The target is a PadR family transcriptional regulator from Myxococcota. Its binding site here spans helices, neighbouring strands and loops, and the binder is a nanobody.

Target sequence: MQDDLHKEASAWRSQLRKGTLELAVLLLLRRGRRYGLEIVDVLNEAGLGISEGSIYPLLSRLKAEKKVTTEWVQAEAGHAHKYYELTDHGRQTCSLLLEAWRDYVAAFDRLAGKKG

Starting nanobody: EVQLQASGGGLVQPGGSLRLSCAASGISVRRIDTSWYRQAPGKQREVVATISPSGAAEYQDSVEGRFTISRDMAKNTVYLQMNSLKPEDTAVYFCNAYYSAGGGRSYWGQGTQVTVSS

Computed backbone of the complex, before any changes:
């Protein structure tokens, strides 16, 4: 019984992460350009439990949608990273998605009986 | 001693394919970032593809969709499968191993020539 409830909560959290991953990435990139593994690390430190298998397909889609641009930066030692940076379109998308997210949370708070 | 041995280059017609190999010794491809670079005559060496310890791959825009980087853990080897080759892919290709845990150490293999000509 208790194990089943924890499994349900974990599954629901997984769905939330999938549905909000784009906003999370856009919010992070709004603070500065980052490379893919760096994005994974920061989002995992925030407790989102994100895999590289989830991040790179999303980054590819964001680039195709012109929400980010990319640049390879090659260090002196030869190590190179592909950095992702928001475009103006990406910044506008981030703002709109964040507003929609806040409205959604407020609606759920009203249903749960929280005071405005 | 870390050593990287690149091989598999050759002469190929446009539209053809080649598979490059980078055999590593003294370090595990499982634990390092491995990259392929290329250098055309008179140009600076440029990154073509990278693969992280977790297996995540990233590509230079000009080769994405045509090239695939991969690893064989049992052979401790990294590959670059190059399809739909174009004359502008002509270059000496080098593999690089980057060991971040060792203070950012980088190791280079000898180059292998790829020539794409009509």
């Amino acid at each position: 019984m208790q194990d089943d409830l924890h499994k349900e909560a974990s599954a629901w959290r997984s769905q939330l992460r999938k549905g909000t991953l784009e906003l999370a990435v856009l919010l992070l990139l709004r603070r500065g350009r980052r490379y893919g593994l760096e994005i994974v690390d920061v989002l995992n430190e925030a407790g989102l439990g994100i895999s590289e298998g989830s991040i790179y397909p999303l980054l590819s889609r964001l680039k195709a949608e012109k929400k980010v641009t990319t640049e390879w930066v090659q260090a002196e030692a030869g190590h190179a990273h592909k950095y992702y940076e928001l475009t103006d379109h990406g910044r506008q998308t981030c703002s709109l998605l964040l507003e929609a997210w806040r409205d959604y949370v407020a609606a759920f708070d009203r249903l749960a009986g929280k005071k405005g | 001693e870390v050593q990287l041995q690149a091989s598999g280059g050759g002469l190929v017609q446009p539209g053809g394919s080649l598979r490059l190999s980078c055999a590593a010794s003294g370090i595990s491809v499982r634990r390092i970032d491995t990259s392929w670079y290329r250098q055309a005559p008179g140009k600076q060496r440029e990154v073509v593809a990278t693969i992280s310890p977790s297996g995540a791959a990233e590509y230079q825009d000009s080769v994405e969709g045509r090239f695939t980087i991969s690893r064989d853990m049992a052979k401790n080897t990294v590959y670059l499968q190059m399809n739909s080759l174009k004359p502008e892919d002509t270059a000496v290709y080098f593999c690089n191993a980057y060991y971040s845990a060792g203070g950012g150490r980088s190791y280079w293999g000898q180059g292998t020539q790829v020539t794409v000509s009509s």

The helical side of the site includes target L37, E52 and Y56, while the strands carry target W72, H79, H81 and K82. Numbering runs sequentially along each chain, not by an antibody scheme, and residues belong to the binder unless marked as the target's. Every structure and outcome below is a computed prediction, untested by experiment. Each step mutates the template, meaning the best design so far.

Problem 1. In CDR2, E58 lies against target Y56, W72 and K82 and hydrogen-bonds to target Y84, while the Y59 backbone bonds to target K82. G104 in CDR3 grazes target A77. Which direction does affinity move with E58Q, Y59L and G104L?

Solution. Downward, by prediction, so the starting design remains the template. No reliable pose emerges. Removing a negative charge beside target K82 may contribute, but the mutations cannot be separated.

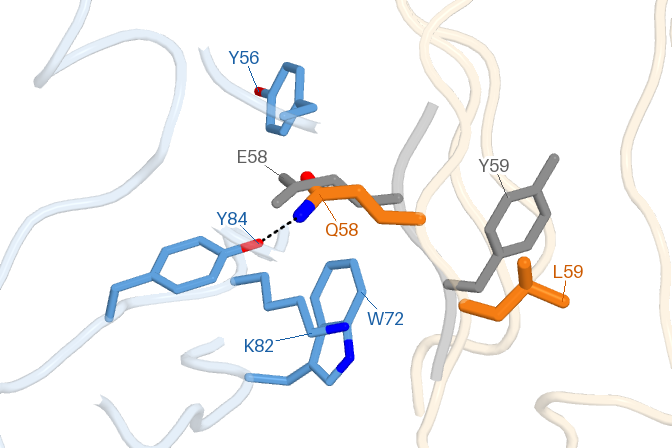
E58Q and Y59L beside target Y56, W72, K82 and Y84, with old side chains gray, new ones orange and target residues blue. These views use one predicted model apiece and draw its polar contacts as dashes; the discussion ignores those that don't recur across predictions.

Problem 2. Neither R31 in CDR1 nor P53 in CDR2 touches the target consistently. Would R31H and P53S hurt how this binder sticks?

Solution. No, likely no real effect is the prediction, and the template stays. The new residues also make no lasting contact, which probably explains the indifference.

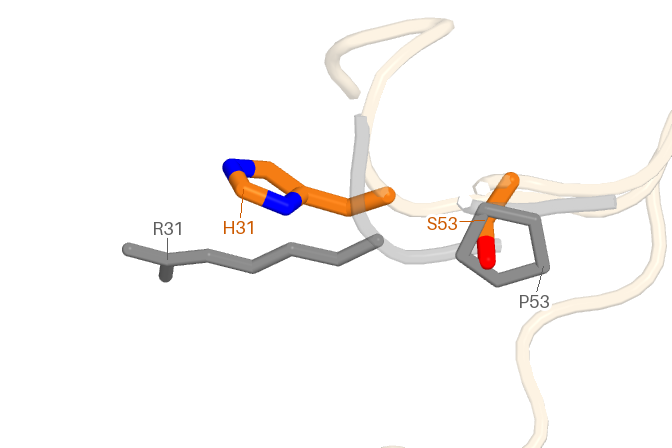
R31H and P53S, with no target residue near enough to draw.

Problem 3. S52 in CDR2 brushes target L37. In CDR3, N96 skims target A77 and G78, and Y98 rests on target H79. Do S52I, N96L and Y98T leave the target bound more firmly than the template does?

Solution. No, far less firmly in the model, and they are discarded. The binder cannot be placed with confidence, so the lost ring against target H79 is only a possible cause.

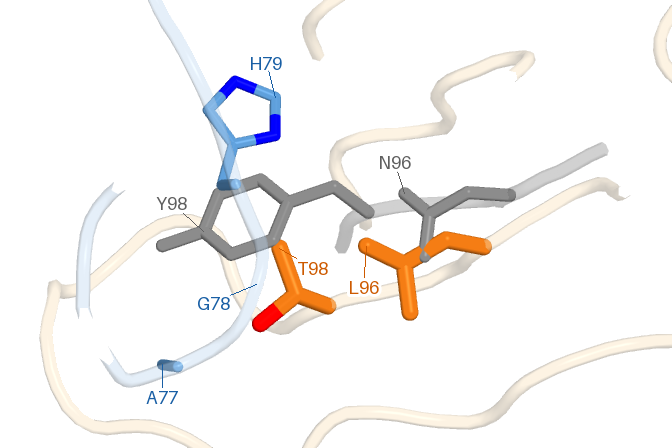
Y98T and N96L near target A77, G78 and H79.

Problem 4. D33 in CDR1 touches and hydrogen-bonds to target H79. In CDR2, S52 brushes target L37 and A56 meets target Y56. Is the combination D33E, S52T and A56F harmful or helpful?

Solution. Helpful, the prediction says, and it becomes the template. The longer E33 reaches target L37 and hydrogen-bonds to target H81. T52 touches target L37 and Y56 and bonds to target E52, while F56 covers target E52, G53 and Y56. Framework Y37 gains contact with target A80, though E64 loses its salt bridge to target K82. Glycine leaves room on a helix surface, which plausibly suits the broad phenyl ring, but the credit is shared.

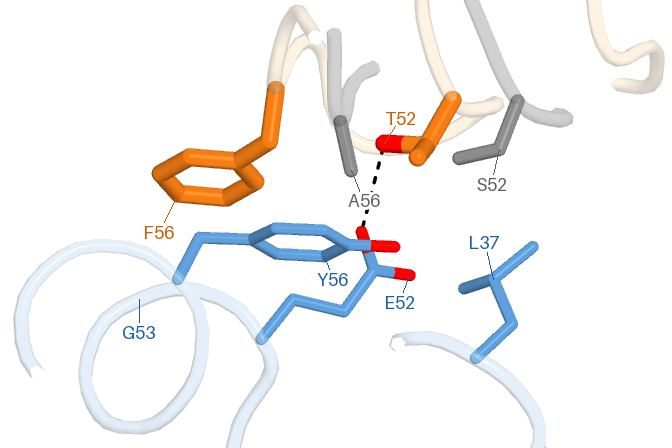
A56F and S52T with target L37, E52, G53 and Y56.

Problem 5. S54 in CDR2 hydrogen-bonds to target E52, F56 covers target E52, G53 and Y56, and Y98 rests on target H79. Which way does affinity go with S54Y, F56Y and Y98G?

Solution. Downward, as computed, so the template holds. The binder's Y56 adds a bond to the target G53 backbone, but Y54 merely touches target E52, and G98 meets target H79 through a backbone bond. The lost hydrogen bond at 54 and ring at 98 may outweigh the gains.

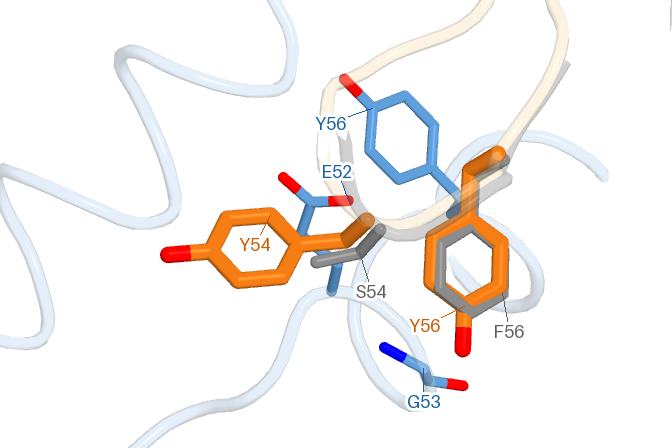
F56Y and S54Y beside target E52, G53 and Y56.

Problem 6. E33 touches target L37 and bonds to target H81, the Y59 backbone bonds to target W72 and K82, and Y98 meets target H79. Would E33D, Y59N and Y98W hurt binding?

Solution. Yes, they are predicted to hurt badly, and none is kept. Without a trustworthy pose, explanations are guesses: aspartate may fall short of target H81, or tryptophan may crowd target H79.

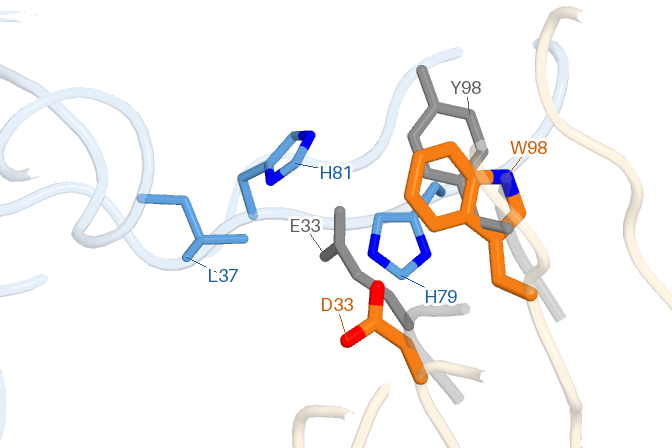
E33D and Y98W near target L37, H79 and H81.

Problem 7. The Y59 backbone bonds to target W72 and K82. In CDR3, S100 has no stable contact and S106 grazes target A77. Is the target held more firmly with Y59L, S100R and S106N?

Solution. Yes, more firmly by prediction, and all three enter the template. R100 forms a salt bridge with target D41, hydrogen-bonds to target Y35 and lies along target L37. N106 bonds to the target A77 backbone, and L59 keeps the backbone bond to target K82. Arginine's reach and positive charge seem well matched to this patch, although its contribution is not isolated.

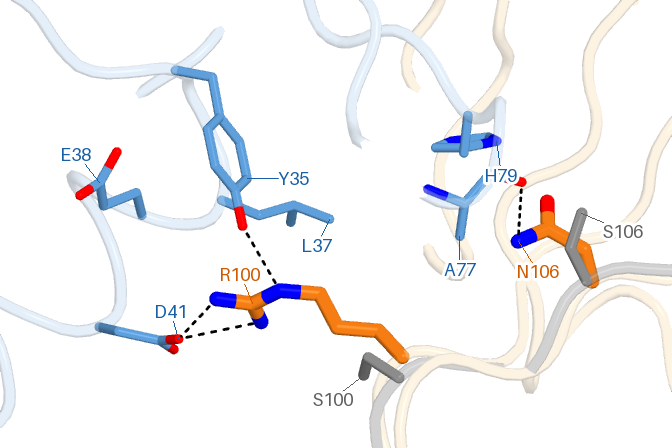
S100R and S106N with target Y35, L37, D41 and A77.

Problem 8. In CDR2, T50 sits against target W72, and S54 touches and hydrogen-bonds to target E52. Are T50L and S54G harmful or helpful?

Solution. Helpful, according to the model, and both are carried forward. L50 still meets target W72, and G54 bonds to target E52 through its backbone. The contacts change too little to explain the gain, though nonpolar leucine may suit the indole ring better than threonine does.

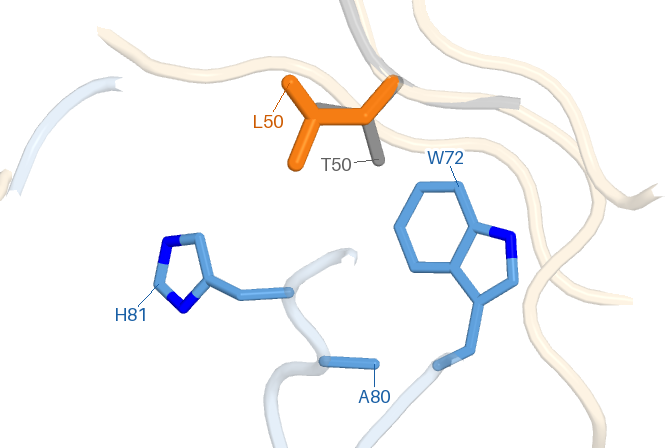
T50L beside target W72, A80 and H81.

Problem 9. The G54 backbone bonds to target E52, E58 engages target Y56, W72, K82 and Y84, and N106 bonds to target A77. Where does affinity move with G54S, E58P and N106S?

Solution. Sharply downward in the prediction, with no dependable pose, so the template stands. Both serines appear in earlier templates, which casts suspicion on proline. It removes the carboxylate and could distort the backbone.

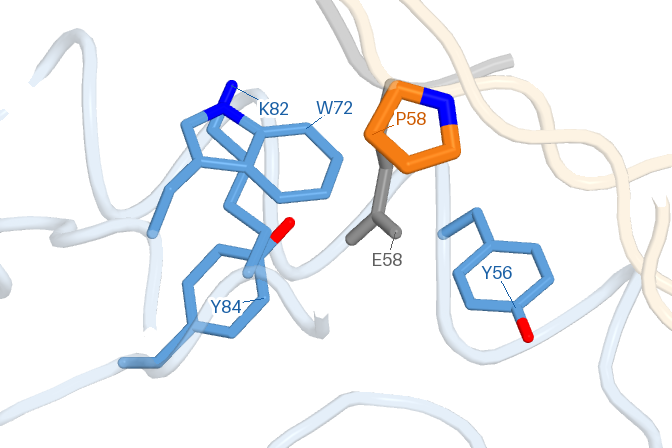
E58P near target Y56, W72, K82 and Y84.

Problem 10. E33 touches target L37 and bonds to target H81, while T52 touches target Y56 and bonds to target E52. Would E33H and T52V weaken the binder's grip?

Solution. Yes, a large loss is predicted, and they are dropped. Both positions keep their packing but lose their hydrogen bonds, and G54 and F56 also part from target E52. Valine resembles threonine without its hydroxyl, which suggests that shape alone is insufficient here, though H33 may share the blame.

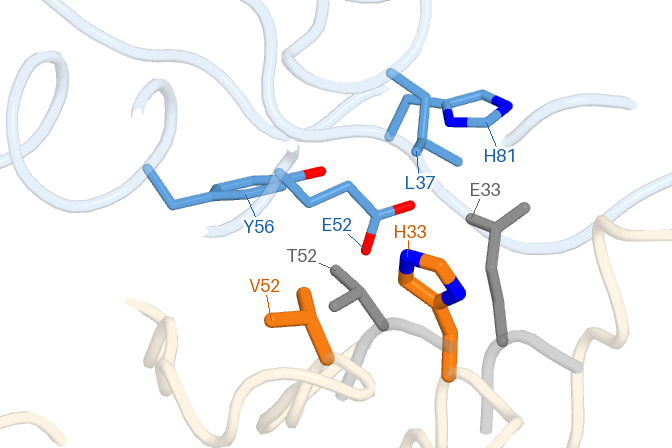
E33H and T52V with target L37, E52, Y56 and H81.

Problem 11. L50 lies against target W72, and F56 spans target E52, G53 and Y56. Do L50F and F56L secure the target more firmly than the template does?

Solution. No, much less firmly, as modelled, so nothing changes. F50 adds contact with target H81, but Y98 loses its own contact there. L56 misses target G53, and R100 loses its bond to target Y35. Bulk at 50 may displace neighbours while leucine covers less of the helix.

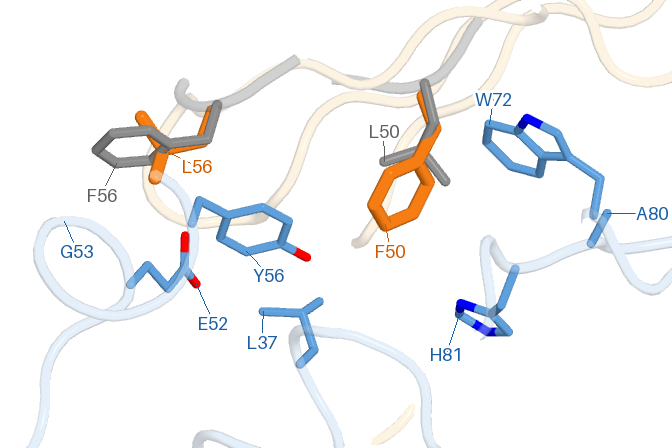
F56L and L50F with target E52, G53, Y56, W72 and H81.

Problem 12. F56 spans target E52, G53 and Y56, and Y98 leans on target H79 and H81. Is pairing F56I with Y98D harmful or helpful?

Solution. Harmful, by prediction, and the template is retained. I56 reaches only target Y56, and D98 only target H79. Framework D61 also loses its salt bridge to target K63. The smaller side chains probably cannot bridge neighbouring residues as the rings do.

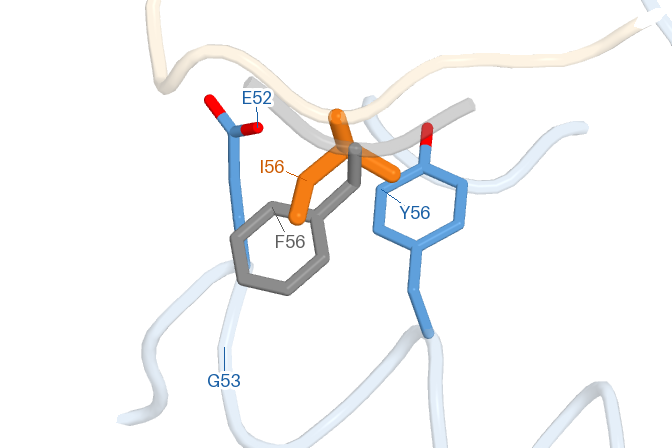
F56I beside target E52, G53 and Y56.

Problem 13. E33 engages target L37 and H81, F56 covers target E52, G53 and Y56, and Y98 meets target H79 and H81. Which direction does affinity take with E33M, F56L and Y98K?

Solution. Steeply downward, the model predicts, so the set is rejected. M33 touches target H81 without a hydrogen bond, L56 loses target G53, and K98 keeps only target H79. R100 also lets go of target Y35. Several losses plausibly add up.

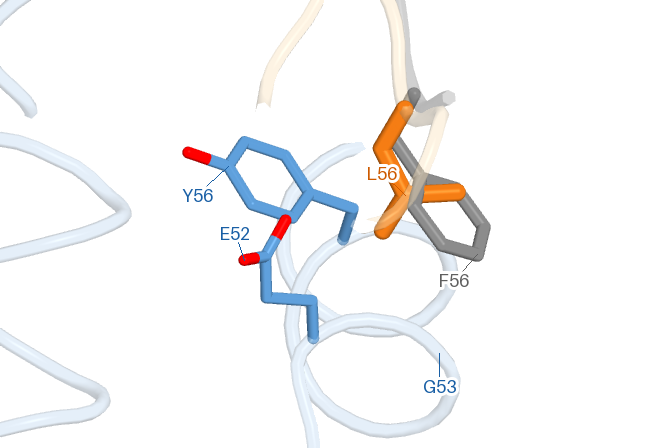
F56L near target E52, G53 and Y56.

Problem 14. L50 rests on target W72, F56 covers target E52, G53 and Y56, and N106 bonds to the target A77 backbone. Would L50G, F56L and N106D hurt binding?

Solution. Yes, they are expected to hurt, and the template stays. G50 scarcely reaches target W72, and D106 shifts to bond with target H79. Here L56 retains the ring's partners, so lost packing at 50 is a reasonable suspect.

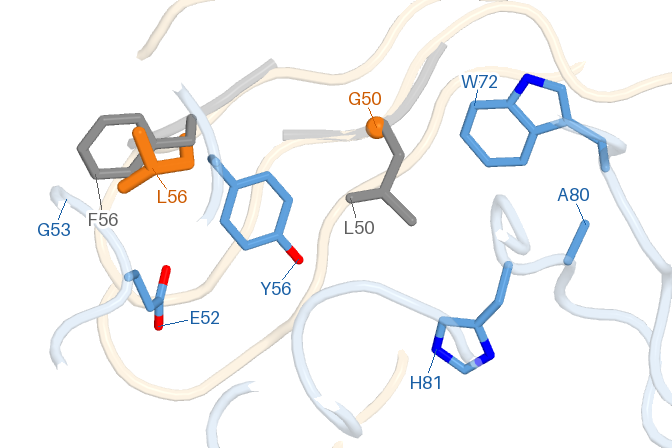
F56L and L50G with target E52, G53, Y56 and W72.

Problem 15. T52 bonds to target E52 and presses on target Y56, while N96 just brushes target H79. Is the target bound more firmly after T52N and N96F?

Solution. No, less firmly in the computation, and neither is adopted. N52 hydrogen-bonds to target E52 and Y56, and F96 contacts target G78 and H79. However, E33 leaves target L37 and H81 for target H79, and Y37 trades its bond to target A80 for one to target G78. The new contacts seem to come at the expense of better ones.

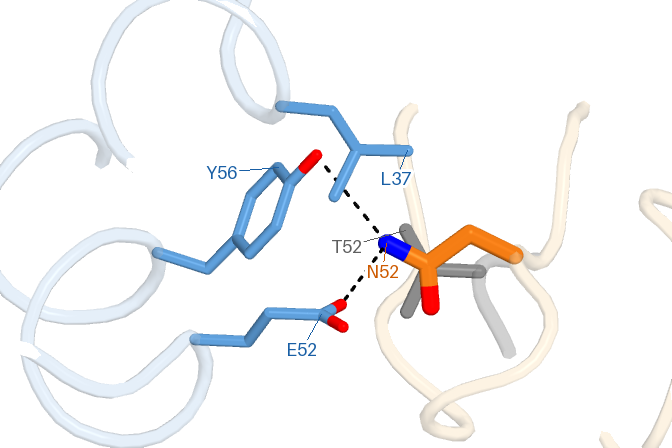
T52N beside target L37, E52 and Y56.

Problem 16. E58 touches target Y56, W72 and K82 and bonds to target Y84. The L59 backbone bonds to target K82, and Y98 meets target H79 and H81. Are E58D, L59I and Y98G harmful or helpful?

Solution. Harmful, the prediction suggests, leaving the template unchanged. I59 preserves the backbone bond, but D58 loses target Y56 and Y84, and G98 offers only a backbone bond to target H79. Aspartate keeps the charge yet apparently lacks the reach, and the missing ring may add to the cost.

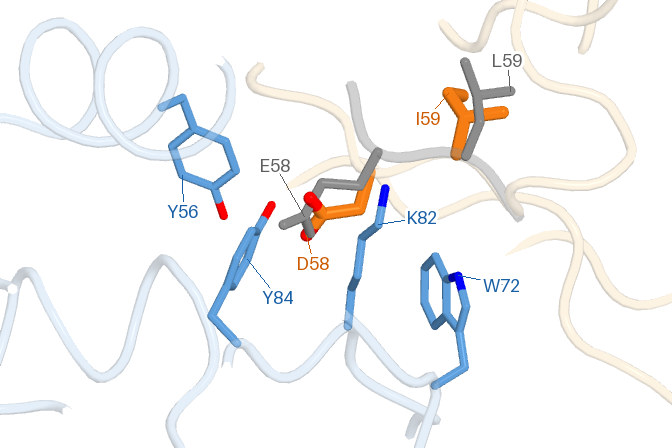
E58D and L59I with target Y56, W72, K82 and Y84.

Problem 17. The G54 and L59 backbones bond to target E52 and K82 respectively, and N106 bonds to target A77. Which way does affinity shift with G54I, L59Q and N106Y?

Solution. Far downward, as predicted, so they are set aside. Those hydrogen bonds all vanish: I54 and Y106 simply touch the same partners, and Q59 makes only glancing contact. T52 and F56 also lose target E52, perhaps because branched isoleucine pushes CDR2 off the helix.

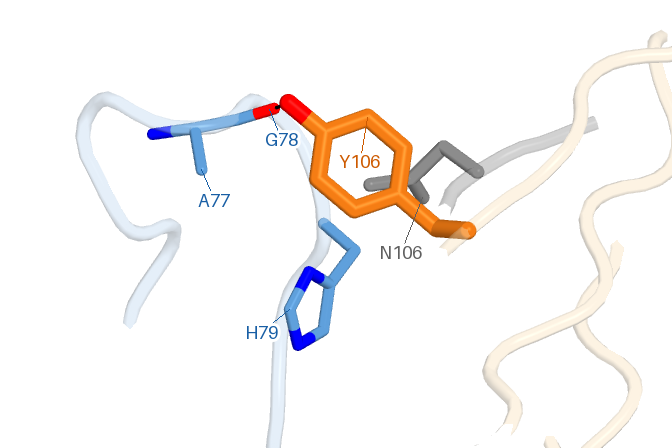
N106Y near target A77, G78 and H79.

Problem 18. L50 sits on target W72, Y98 leans on target H79 and H81, and N106 bonds to target A77. Would L50V, Y98H and N106F hurt how the binder sticks?

Solution. Yes, they are predicted to hurt, and the template is kept. V50 still touches target W72, but H98 loses target H81, and F106 only skims target A77 and H79. Reduced histidine coverage and a side chain unable to hydrogen-bond at 106 may both matter.

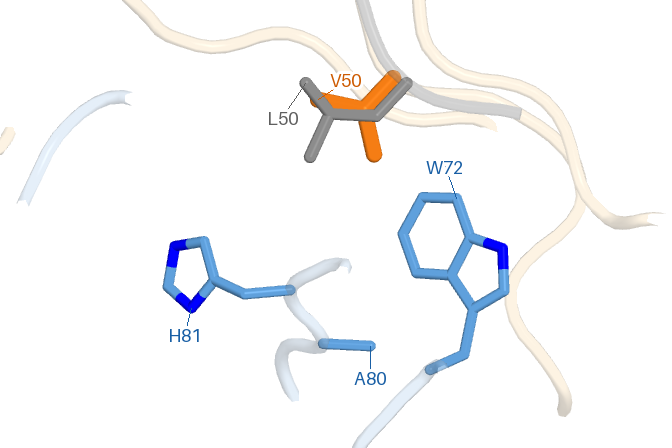
L50V beside target W72, A80 and H81.

The best design overall is the template from step 8, carrying D33E, T50L, S52T, S54G, A56F, Y59L, S100R and S106N. Its interface is confidently modelled, and it is predicted to bind far better than the starting nanobody.

Final sequence: EVQLQASGGGLVQPGGSLRLSCAASGISVRRIETSWYRQAPGKQREVVALITPGGFAELQDSVEGRFTISRDMAKNTVYLQMNSLKPEDTAVYFCNAYYRAGGGRNYWGQGTQVTVSS

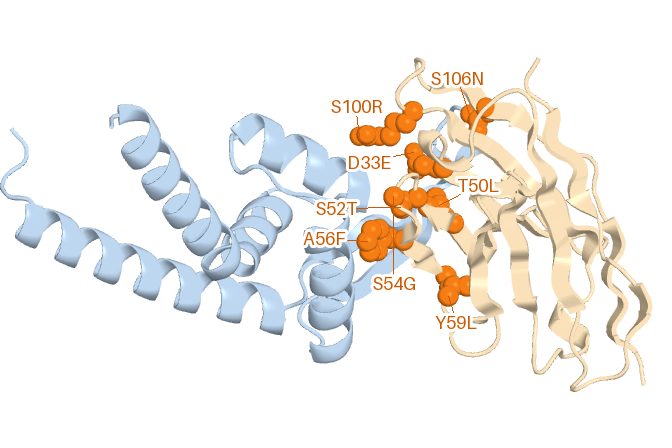
The final complex, with the target pale blue, the binder pale orange and side chains that differ from the start as orange spheres.

Because mutations come in groups, the preference at each position is an inference. Against the helix bearing target E52, G53 and Y56, the predictions favor a small hydroxyl-bearing threonine at 52, glycine at 54 and a phenyl ring at 56. Around target W72, they favor leucine at 50 and a glutamate at 58 long enough to reach target Y84. Position 59 contributes through its backbone, with framework Y37, V47, Q60 and D61 adding support.

Near target H79 and H81, the predictions favor glutamate at 33 and tyrosine at 98. Arginine at 100 complements target D41, and asparagine at 106 offers an amide to the target A77 backbone. They disfavor shortening 58 or making it proline, replacing the rings at 56 and 98, removing hydrogen-bonding groups at 33 and 52, putting glycine or a ring at 50, and adding bulk at 54, 96 or 106.